# A Nanobody Interface with the UPF0102 Protein DDZ73_16365

The starting design was a nanobody modelled against the UPF0102 protein DDZ73_16365 from Pseudomonadota, lying across a hydrophobic patch on the target's strands and reaching the loops and helices around it. Every structure and binding outcome described here came from computation rather than experiment.

Target sequence: MKRRPPGSHHWSEDIAAEFLQRQGLVLLLRNYRSRTGEIDLIMIDGQTLVFIEVKQRRDSQFGRPEEAVSRAKQAKLRRTAASYLQRHDRLQSRPCRFDVVAITGSPHAPDCRWIQNAFH

Starting nanobody, numbered sequentially rather than by an antibody scheme: EVQLVESGGGLVQPGRSLTLSCAASGFTSSDDAMGWYRQAPGKQRELVAAIFLDVTTYADSVKGRFTISRDNAKNSIYLQMNSLRPEDTALYYCARSVNRGGITRIVWGQGTQVTVSS

Predicted structure:
Amino acid sequence: MKRRPPGSHHWSEDIAAEFLQRQGLVLLLRNYRSRTGEIDLIMIDGQTLVFIEVKQRRDSQFGRPEEAVSRAKQAKLRRTAASYLQRHDRLQSRPCRFDVVAITGSPHAPDCRWIQNAFH
Amino acid sequence: EVQLVESGGGLVQPGRSLTLSCAASGFTSSDDAMGWYRQAPGKQRELVAAIFLDVTTYADSVKGRFTISRDNAKNSIYLQMNSLRPEDTALYYCARSVNRGGITRIVWGQGTQVTVSS
Repeated sequence: MKRRPPGSHHWSEDIAAEFLQRQGLVLLLRNYRSRTGEIDLIMIDGQTLVFIEVKQRRDSQFGRPEEAVSRAKQAKLRRTAASYLQRHDRLQSRPCRFDVVAITGSPHAPDCRWIQNAFH
Repeated sequence: EVQLVESGGGLVQPGRSLTLSCAASGFTSSDDAMGWYRQAPGKQRELVAAIFLDVTTYADSVKGRFTISRDNAKNSIYLQMNSLRPEDTALYYCARSVNRGGITRIVWGQGTQVTVSS
């Protein structure tokens, strides 16, 4: 018995992907998983490979310290991104960056904040 | 400027196959990301498949049934659609991410209709 339609994800990830596509990014993959972790979205911005963490928050005060990606999570994301790159030799020479999209509100009235180069 | 022209859509029975084509004209780069999107009436446009260099990706709903490919000599991409289902009925768009002067934008084709019905 199927529990979810194909391509179904948490609503905030769908909202983030659509928002970034309107900014000109092209989606390559959702929910990449490896032994080291998971990356919510992998996208291309021009020729730059962008690894995106989608964060859902209850209030609209983006940019406060508690909205930052923890150092443990950053390390996990870096290892997982490295795993993805190892499977795709030709991507290894491309510029890469890590972005955060913070989403507040509801599926019907979402507010998106895009933080480019959120960590290194 | 870059222009994209889709072709190959049509009316087919469930379980059959179609091949969509998208030819680009104008100045392009082989490093541009390209893809197929689809939009059914009353629904949001969704990614079907994308290709960047030699990396391909697919929506979960089409994995194992659809294949994207690229022919750089013809400046074209293709979507081979096998085992078509009624829920694949949509207007299919070709898209290309173009970078000019440090500005990235998506160029869209006009779309080609695929209708899967008995």

In the binder's CDR1, Ala33 rested on target Val26 and Ile44, while Asp31 touched target Gln47 and formed a salt bridge with Arg94. In CDR2, Phe52 covered target Ile44 and Leu91, residues 53 to 55 lay along target His88, Arg90, Leu91 and Arg94, and Thr57 hydrogen-bonded to the backbone of target Leu28. CDR3 placed Thr104 against target Gly46 and Ile106 against target Gly24. From the framework, Tyr37 hydrogen-bonded to target Gln21, and Leu47 met target Leu27.

Each trial mutated the baseline, meaning the best binder so far.

## CDR1 and the strand surface

Trial 1 combined A33K and D54P, which were predicted to destabilize the complex severely. No reliable pose emerged. Lysine probably fitted poorly where alanine had met the nonpolar target residues Val26 and Ile44, although proline could also have distorted CDR2 beside target Arg90.

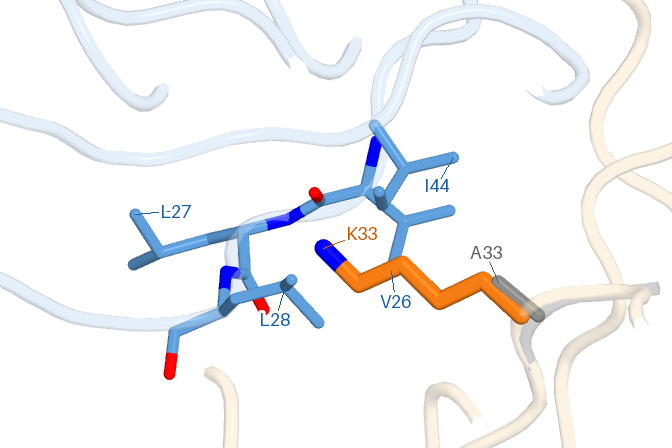
A33K laid onto the earlier pose near target Val26, Leu28 and Ile44, with the old side chain gray, the new one orange and target residues blue. These views use one predicted model apiece and draw its polar contacts as dashes; some don't hold up in repeat predictions, and the text doesn't count them.

With A33P and I103T in trial 2, the modelled interaction got stronger, and both mutations entered the baseline. Pro33, compact and nonpolar, kept alanine's contacts with target Val26 and Ile44, while position 103 had no lasting contact before or after. Binder Asp31 exchanged its packing against target Gln47 for a backbone hydrogen bond. A subtle adjustment of CDR1 may have helped, but neither mutation was tested alone.

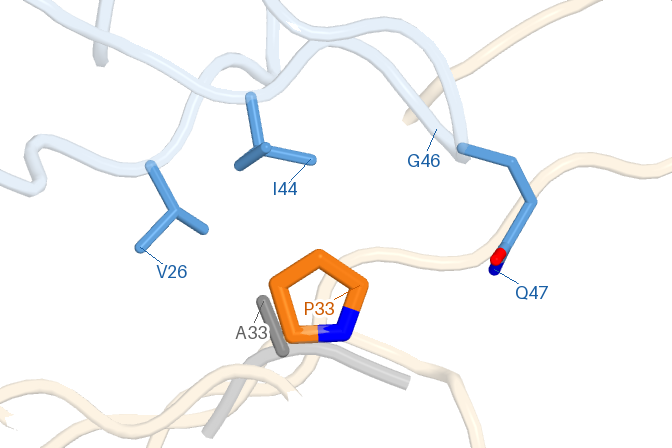
A33P beside target Val26, Ile44, Gly46 and Gln47.

In trial 3, P33S and L53D were expected to reduce affinity sharply. The variant could not be placed with confidence. Serine brought a hydroxyl to the position facing target Val26 and Ile44, and aspartate removed the leucine surface that had met target Arg90. A complementary charge apparently could not compensate.

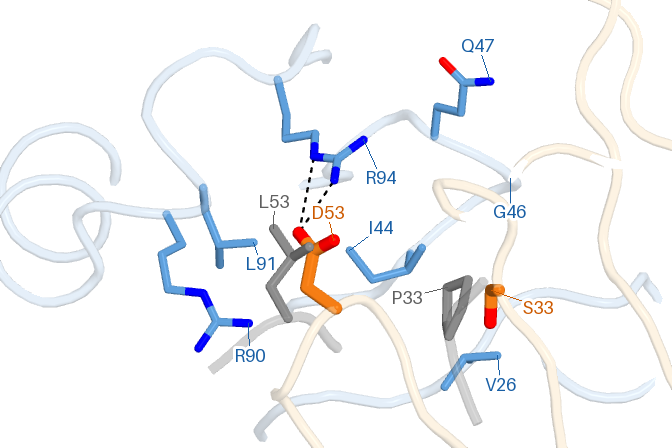
P33S and L53D with target Val26, Ile44, Arg90 and Arg94.

## CDR2 between strands and helix

Trial 4 introduced F52M and R105D, and the modelled interaction became far weaker, leaving the pose uncertain. In the baseline, Phe52 nestled among target Leu28, Ile44, Leu91 and Arg94, whereas Arg105 only grazed target Gly24. Exchanging a rigid ring for a flexible chain was therefore the likelier cause.

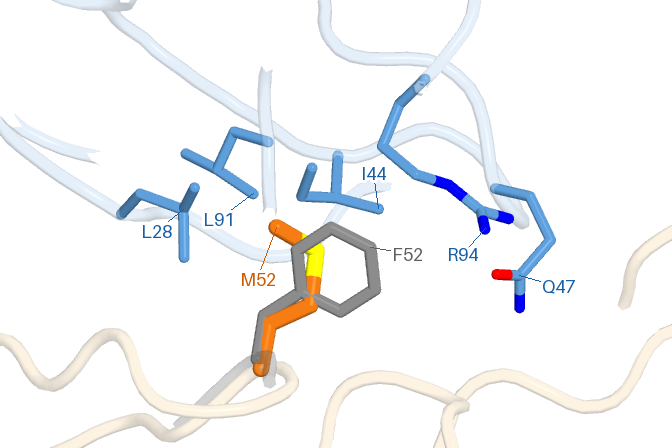
F52M laid onto the earlier pose among target Leu28, Ile44, Leu91 and Arg94.

D31F and L53I, in trial 5, were predicted to be tolerated, with no clear gain, and were not carried forward. Phe31 lay against target Gln47, giving up the backbone hydrogen bond there and the salt bridge to target Arg94. Ile53 still met target Arg90, and binder Thr104 gained a hydrogen bond to the backbone of target Gly46. The salt bridge thus appeared replaceable.

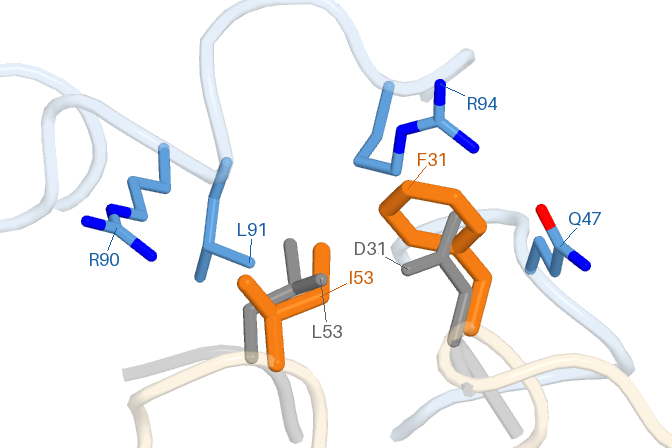
D31F and L53I near target Gln47, Arg90 and Arg94.

Trial 6 paired F52L with L53I, a combination predicted to be highly damaging. It yielded no dependable pose. Because L53I had been tolerated in trial 5, suspicion fell on Leu52, which lacked phenylalanine's broad face for covering target Ile44 and Leu91.

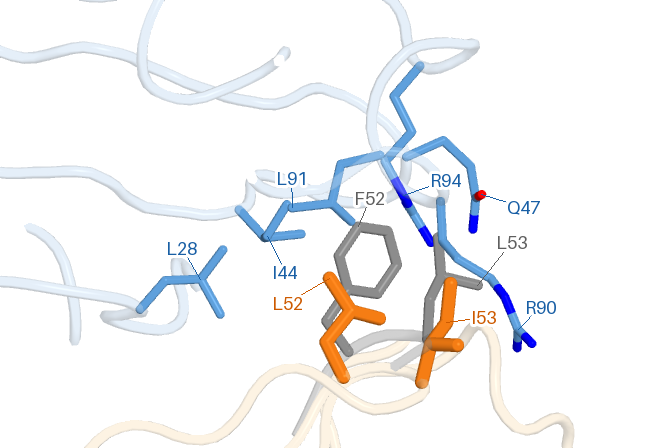
F52L and L53I beside target Ile44, Arg90 and Leu91.

F52V and T104K followed in trial 7 and were expected to reduce affinity greatly. The binder's placement was unresolved. Valine was probably too short to replace the ring, while lysine removed a threonine that had touched target Gly24 and hydrogen-bonded to target Asp45.

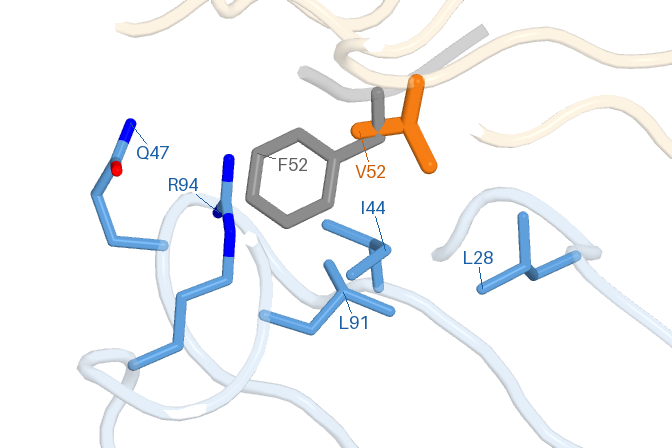
F52V among target Leu28, Ile44, Leu91 and Arg94.

## CDR3 and the borders of the hydrophobic patch

Trial 8 tested V55I with S97T, which were predicted to destabilize the complex greatly, with no trustworthy pose. Val55 had contacted target His88 and Leu91, and Ser97 had hydrogen-bonded to the backbone of target Gly24. Each mutation added just one carbon, suggesting that at least one site had little spare room.

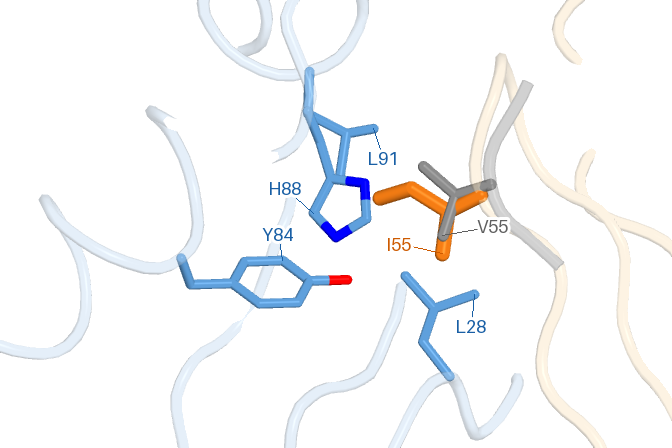
V55I laid onto the earlier pose near target Tyr84, His88 and Leu91.

When trial 9 combined V55I with T104S, the modelled interaction got weaker. Ile55 still reached target His88 and Leu91. Ser104 kept the hydrogen bond to target Asp45 but lost contact with target Gly24, plausibly for want of threonine's methyl group. Since Ile55 allowed a defined pose here, S97T became the stronger suspect in trial 8.

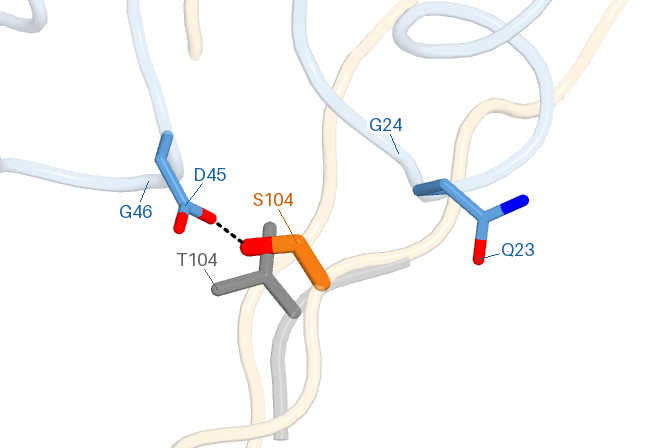
T104S beside target Gly24, Asp45 and Gly46.

In trial 10, F52L and N99L were predicted to be very damaging, and no convincing arrangement was found. Asn99 had only brushed target Gly46, so the missing aromatic ring again offered the simpler explanation.

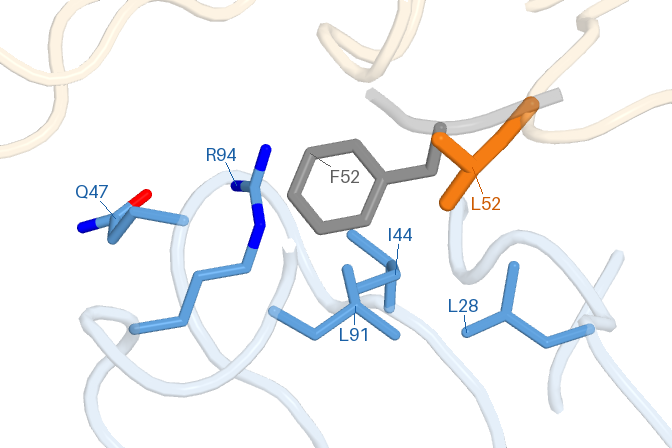
F52L facing target Leu28, Ile44, Leu91 and Arg94.

P33I and V55N made the modelled interaction much weaker in trial 11. With the pose uncertain, either could have been responsible: isoleucine may have crowded target Val26 and Ile44, and polar asparagine may have been a poor substitute for valine against target His88 and Leu91.

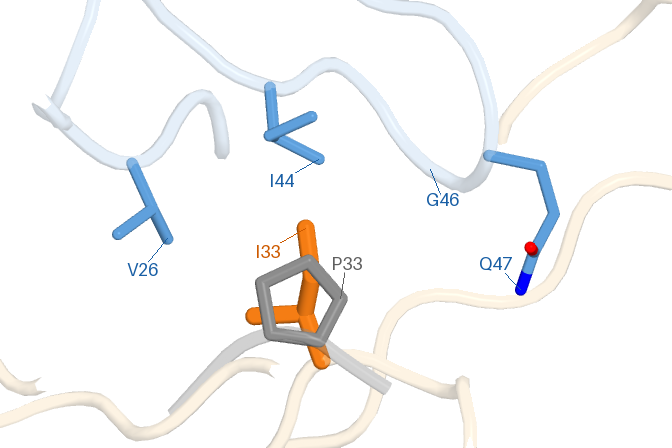
P33I next to target Val26 and Ile44.

Trial 12 brought L53Y and S97E, which were expected to reduce affinity steeply. No pose was reliable. Glutamate may have forced bulk and charge into the space where serine had bonded to target Gly24, and tyrosine may have fitted less well than leucine against target Arg90.

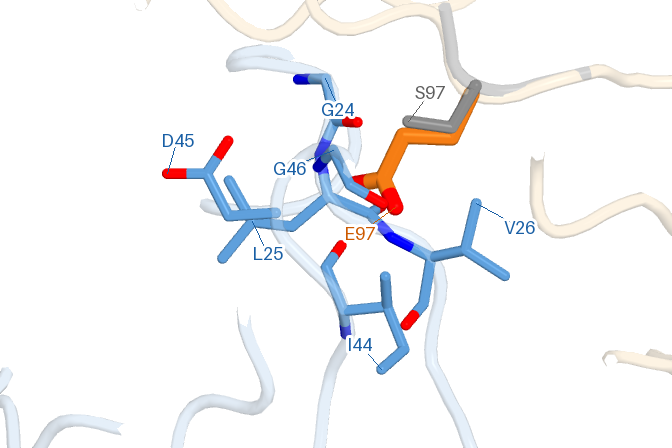
S97E laid onto the earlier pose near target Gly24, Val26 and Asp45.

L53R and T104S, in trial 13, were predicted to destabilize the complex. Arg53 still touched target Arg90 and hydrogen-bonded to its backbone, but put positive charge close to target Arg90 and Arg94. The pose shifted, and Ser104 bonded to the backbone of target Gln47 instead of to Asp45. Binder Asp32 and Gln44 gained hydrogen bonds to target Gln47 and Arg22, respectively, while binder Asp31, Leu47 and Val55 lost their respective contacts with target Gln47, Leu27 and His88. Repulsion and lost packing probably outweighed the new bonds.

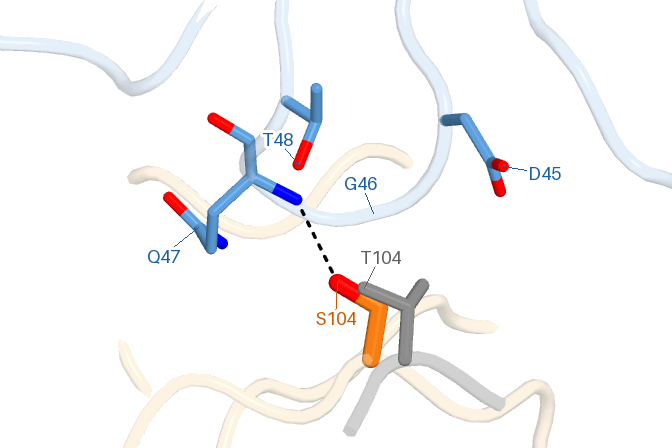
T104S near target Asp45, Gly46 and Gln47, with the old binder laid onto the new pose.

Trial 14 introduced D32A and I106P, and the modelled interaction weakened, with the pose in doubt. Asp32 had scarcely reached target Gln47, whereas Ile106 had rested on target Gly24. Proline may have removed that packing or strained CDR3.

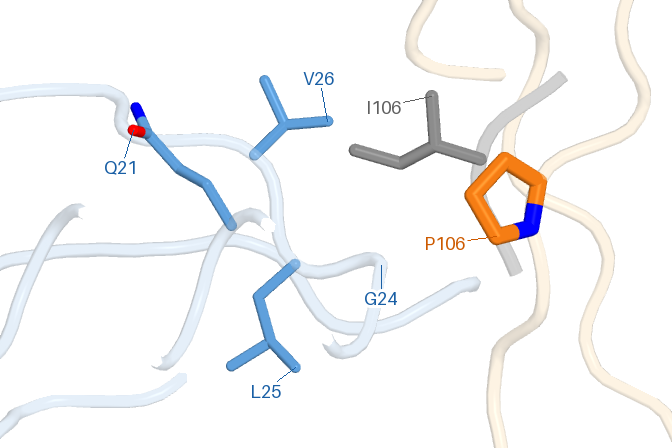
I106P beside target Gln21, Gly24, Leu25 and Val26.

In trial 15, S97G and R100T were expected to enhance affinity greatly, and the variant became the baseline. Gly97 gave up serine's hydrogen bond to target Gly24 and only skimmed target Val26. Position 100 had no persistent contact in either form. Binder Tyr37 regained the hydrogen bond to target Gln21 seen in the starting design. These contacts hardly explained so large a gain. Removing a side chain may have let the binder settle closer, consistent with the losses seen with threonine and glutamate at 97, but R100T could also have contributed.

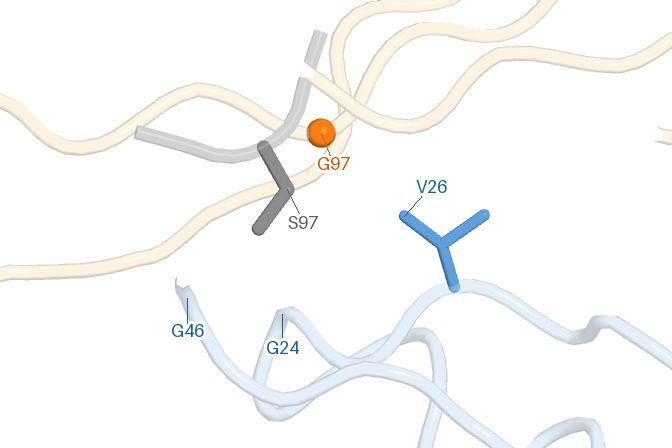
S97G near target Gly24, Val26 and Gly46.

## The surface around target Ile44

Trial 16 applied F52E and L53Y to the new baseline and was predicted to be severely damaging, with no credible pose. Glutamate probably could not replace Phe52 against the nonpolar target residues Ile44 and Leu91, while tyrosine may have disturbed the fit against target Arg90 and Arg94.

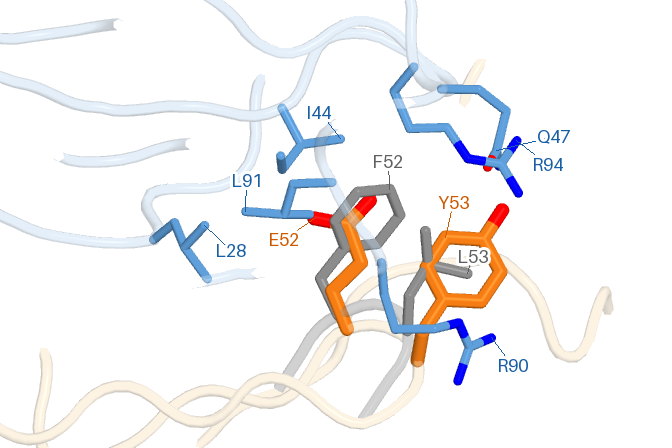
F52E and L53Y laid onto the earlier pose near target Ile44, Arg90, Leu91 and Arg94.

P33A and T103I, in trial 17, left the modelled interaction about the same, so the baseline stood. Alanine met target Val26 and Ile44 as proline had, and position 103 still made no steady contact. This exact reversal of trial 2 suggested that the earlier benefit mattered little once Gly97 and Thr100 were present.

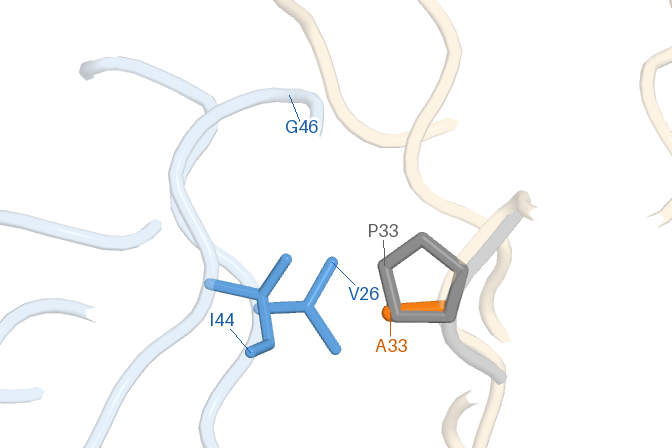
P33A beside target Val26, Ile44 and Gly46.

Trial 18 combined F52L with R105K, and the modelled interaction got far weaker. Leu52 retained contact with target Ile44 and Leu91 and also reached Arg94, while Lys105, like arginine, only grazed target Gly24. The contacts alone did not explain the loss. Since R105K was conservative and peripheral, the ring's shape and area probably mattered more than simply touching the same partners.

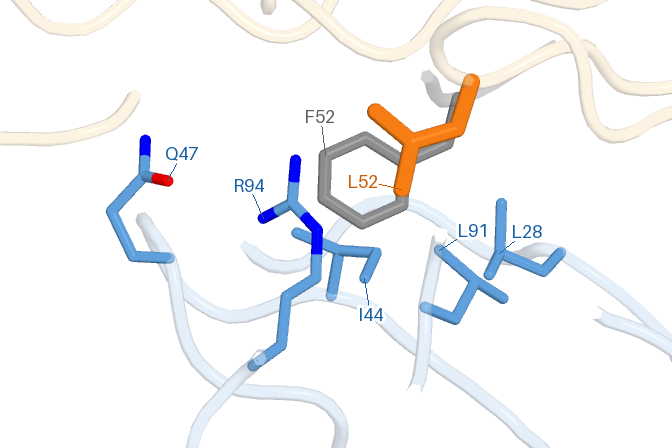
F52L among target Ile44, Leu91 and Arg94.

## The complete interface

The best design came from trial 15 and carried A33P, S97G, R100T and I103T. Its modelled interaction was far stronger than the starting design's, although the interface was predicted with only moderate confidence.

Final sequence: EVQLVESGGGLVQPGRSLTLSCAASGFTSSDDPMGWYRQAPGKQRELVAAIFLDVTTYADSVKGRFTISRDNAKNSIYLQMNSLRPEDTALYYCARGVNTGGTTRIVWGQGTQVTVSS

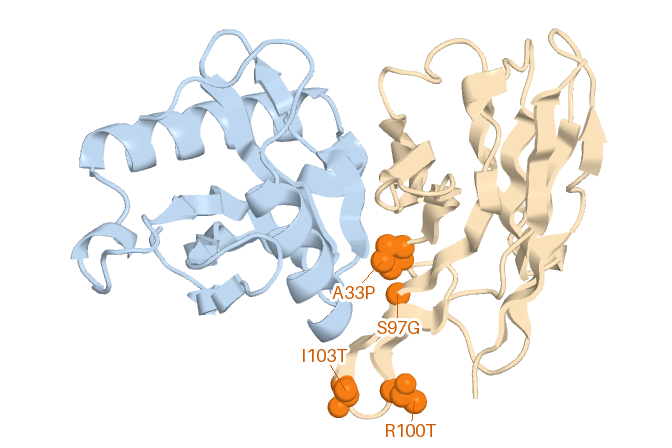
The whole final complex, with the target pale blue, the binder pale orange and side chains that differ from the start shown as orange spheres.

The predictions favored a binder that covered the target's hydrophobic Val26, Leu28, Ile44 and Leu91 with closely fitting nonpolar side chains. Phenylalanine at binder position 52 was the clearest preference, as every variant replacing it fared far worse. Around it, the preferred residues were alanine or proline at 33, leucine or isoleucine at 53, and valine at 55. In CDR3, the predictions favored glycine at 97, introduced together with Thr100, as well as threonine at 104, bonding to target Asp45, and isoleucine at 106, lying across target Gln21 and Gly24 to Val26.

The final model also held hydrogen bonds from binder Tyr37 to target Gln21 and from binder Thr57 to the target's Leu28 backbone, plus a salt bridge from binder Asp54 to target Arg90. Binder Leu47 and Ala50 rested on target Leu27 and Leu28, respectively.

Because mutations came in pairs, single-position rules remained inferences. Within that limit, the predictions argued against bulky or polar residues at 33, anything larger than serine at 97, charge or tyrosine at 53, proline at 106 and, above all, loss of the aromatic ring at 52.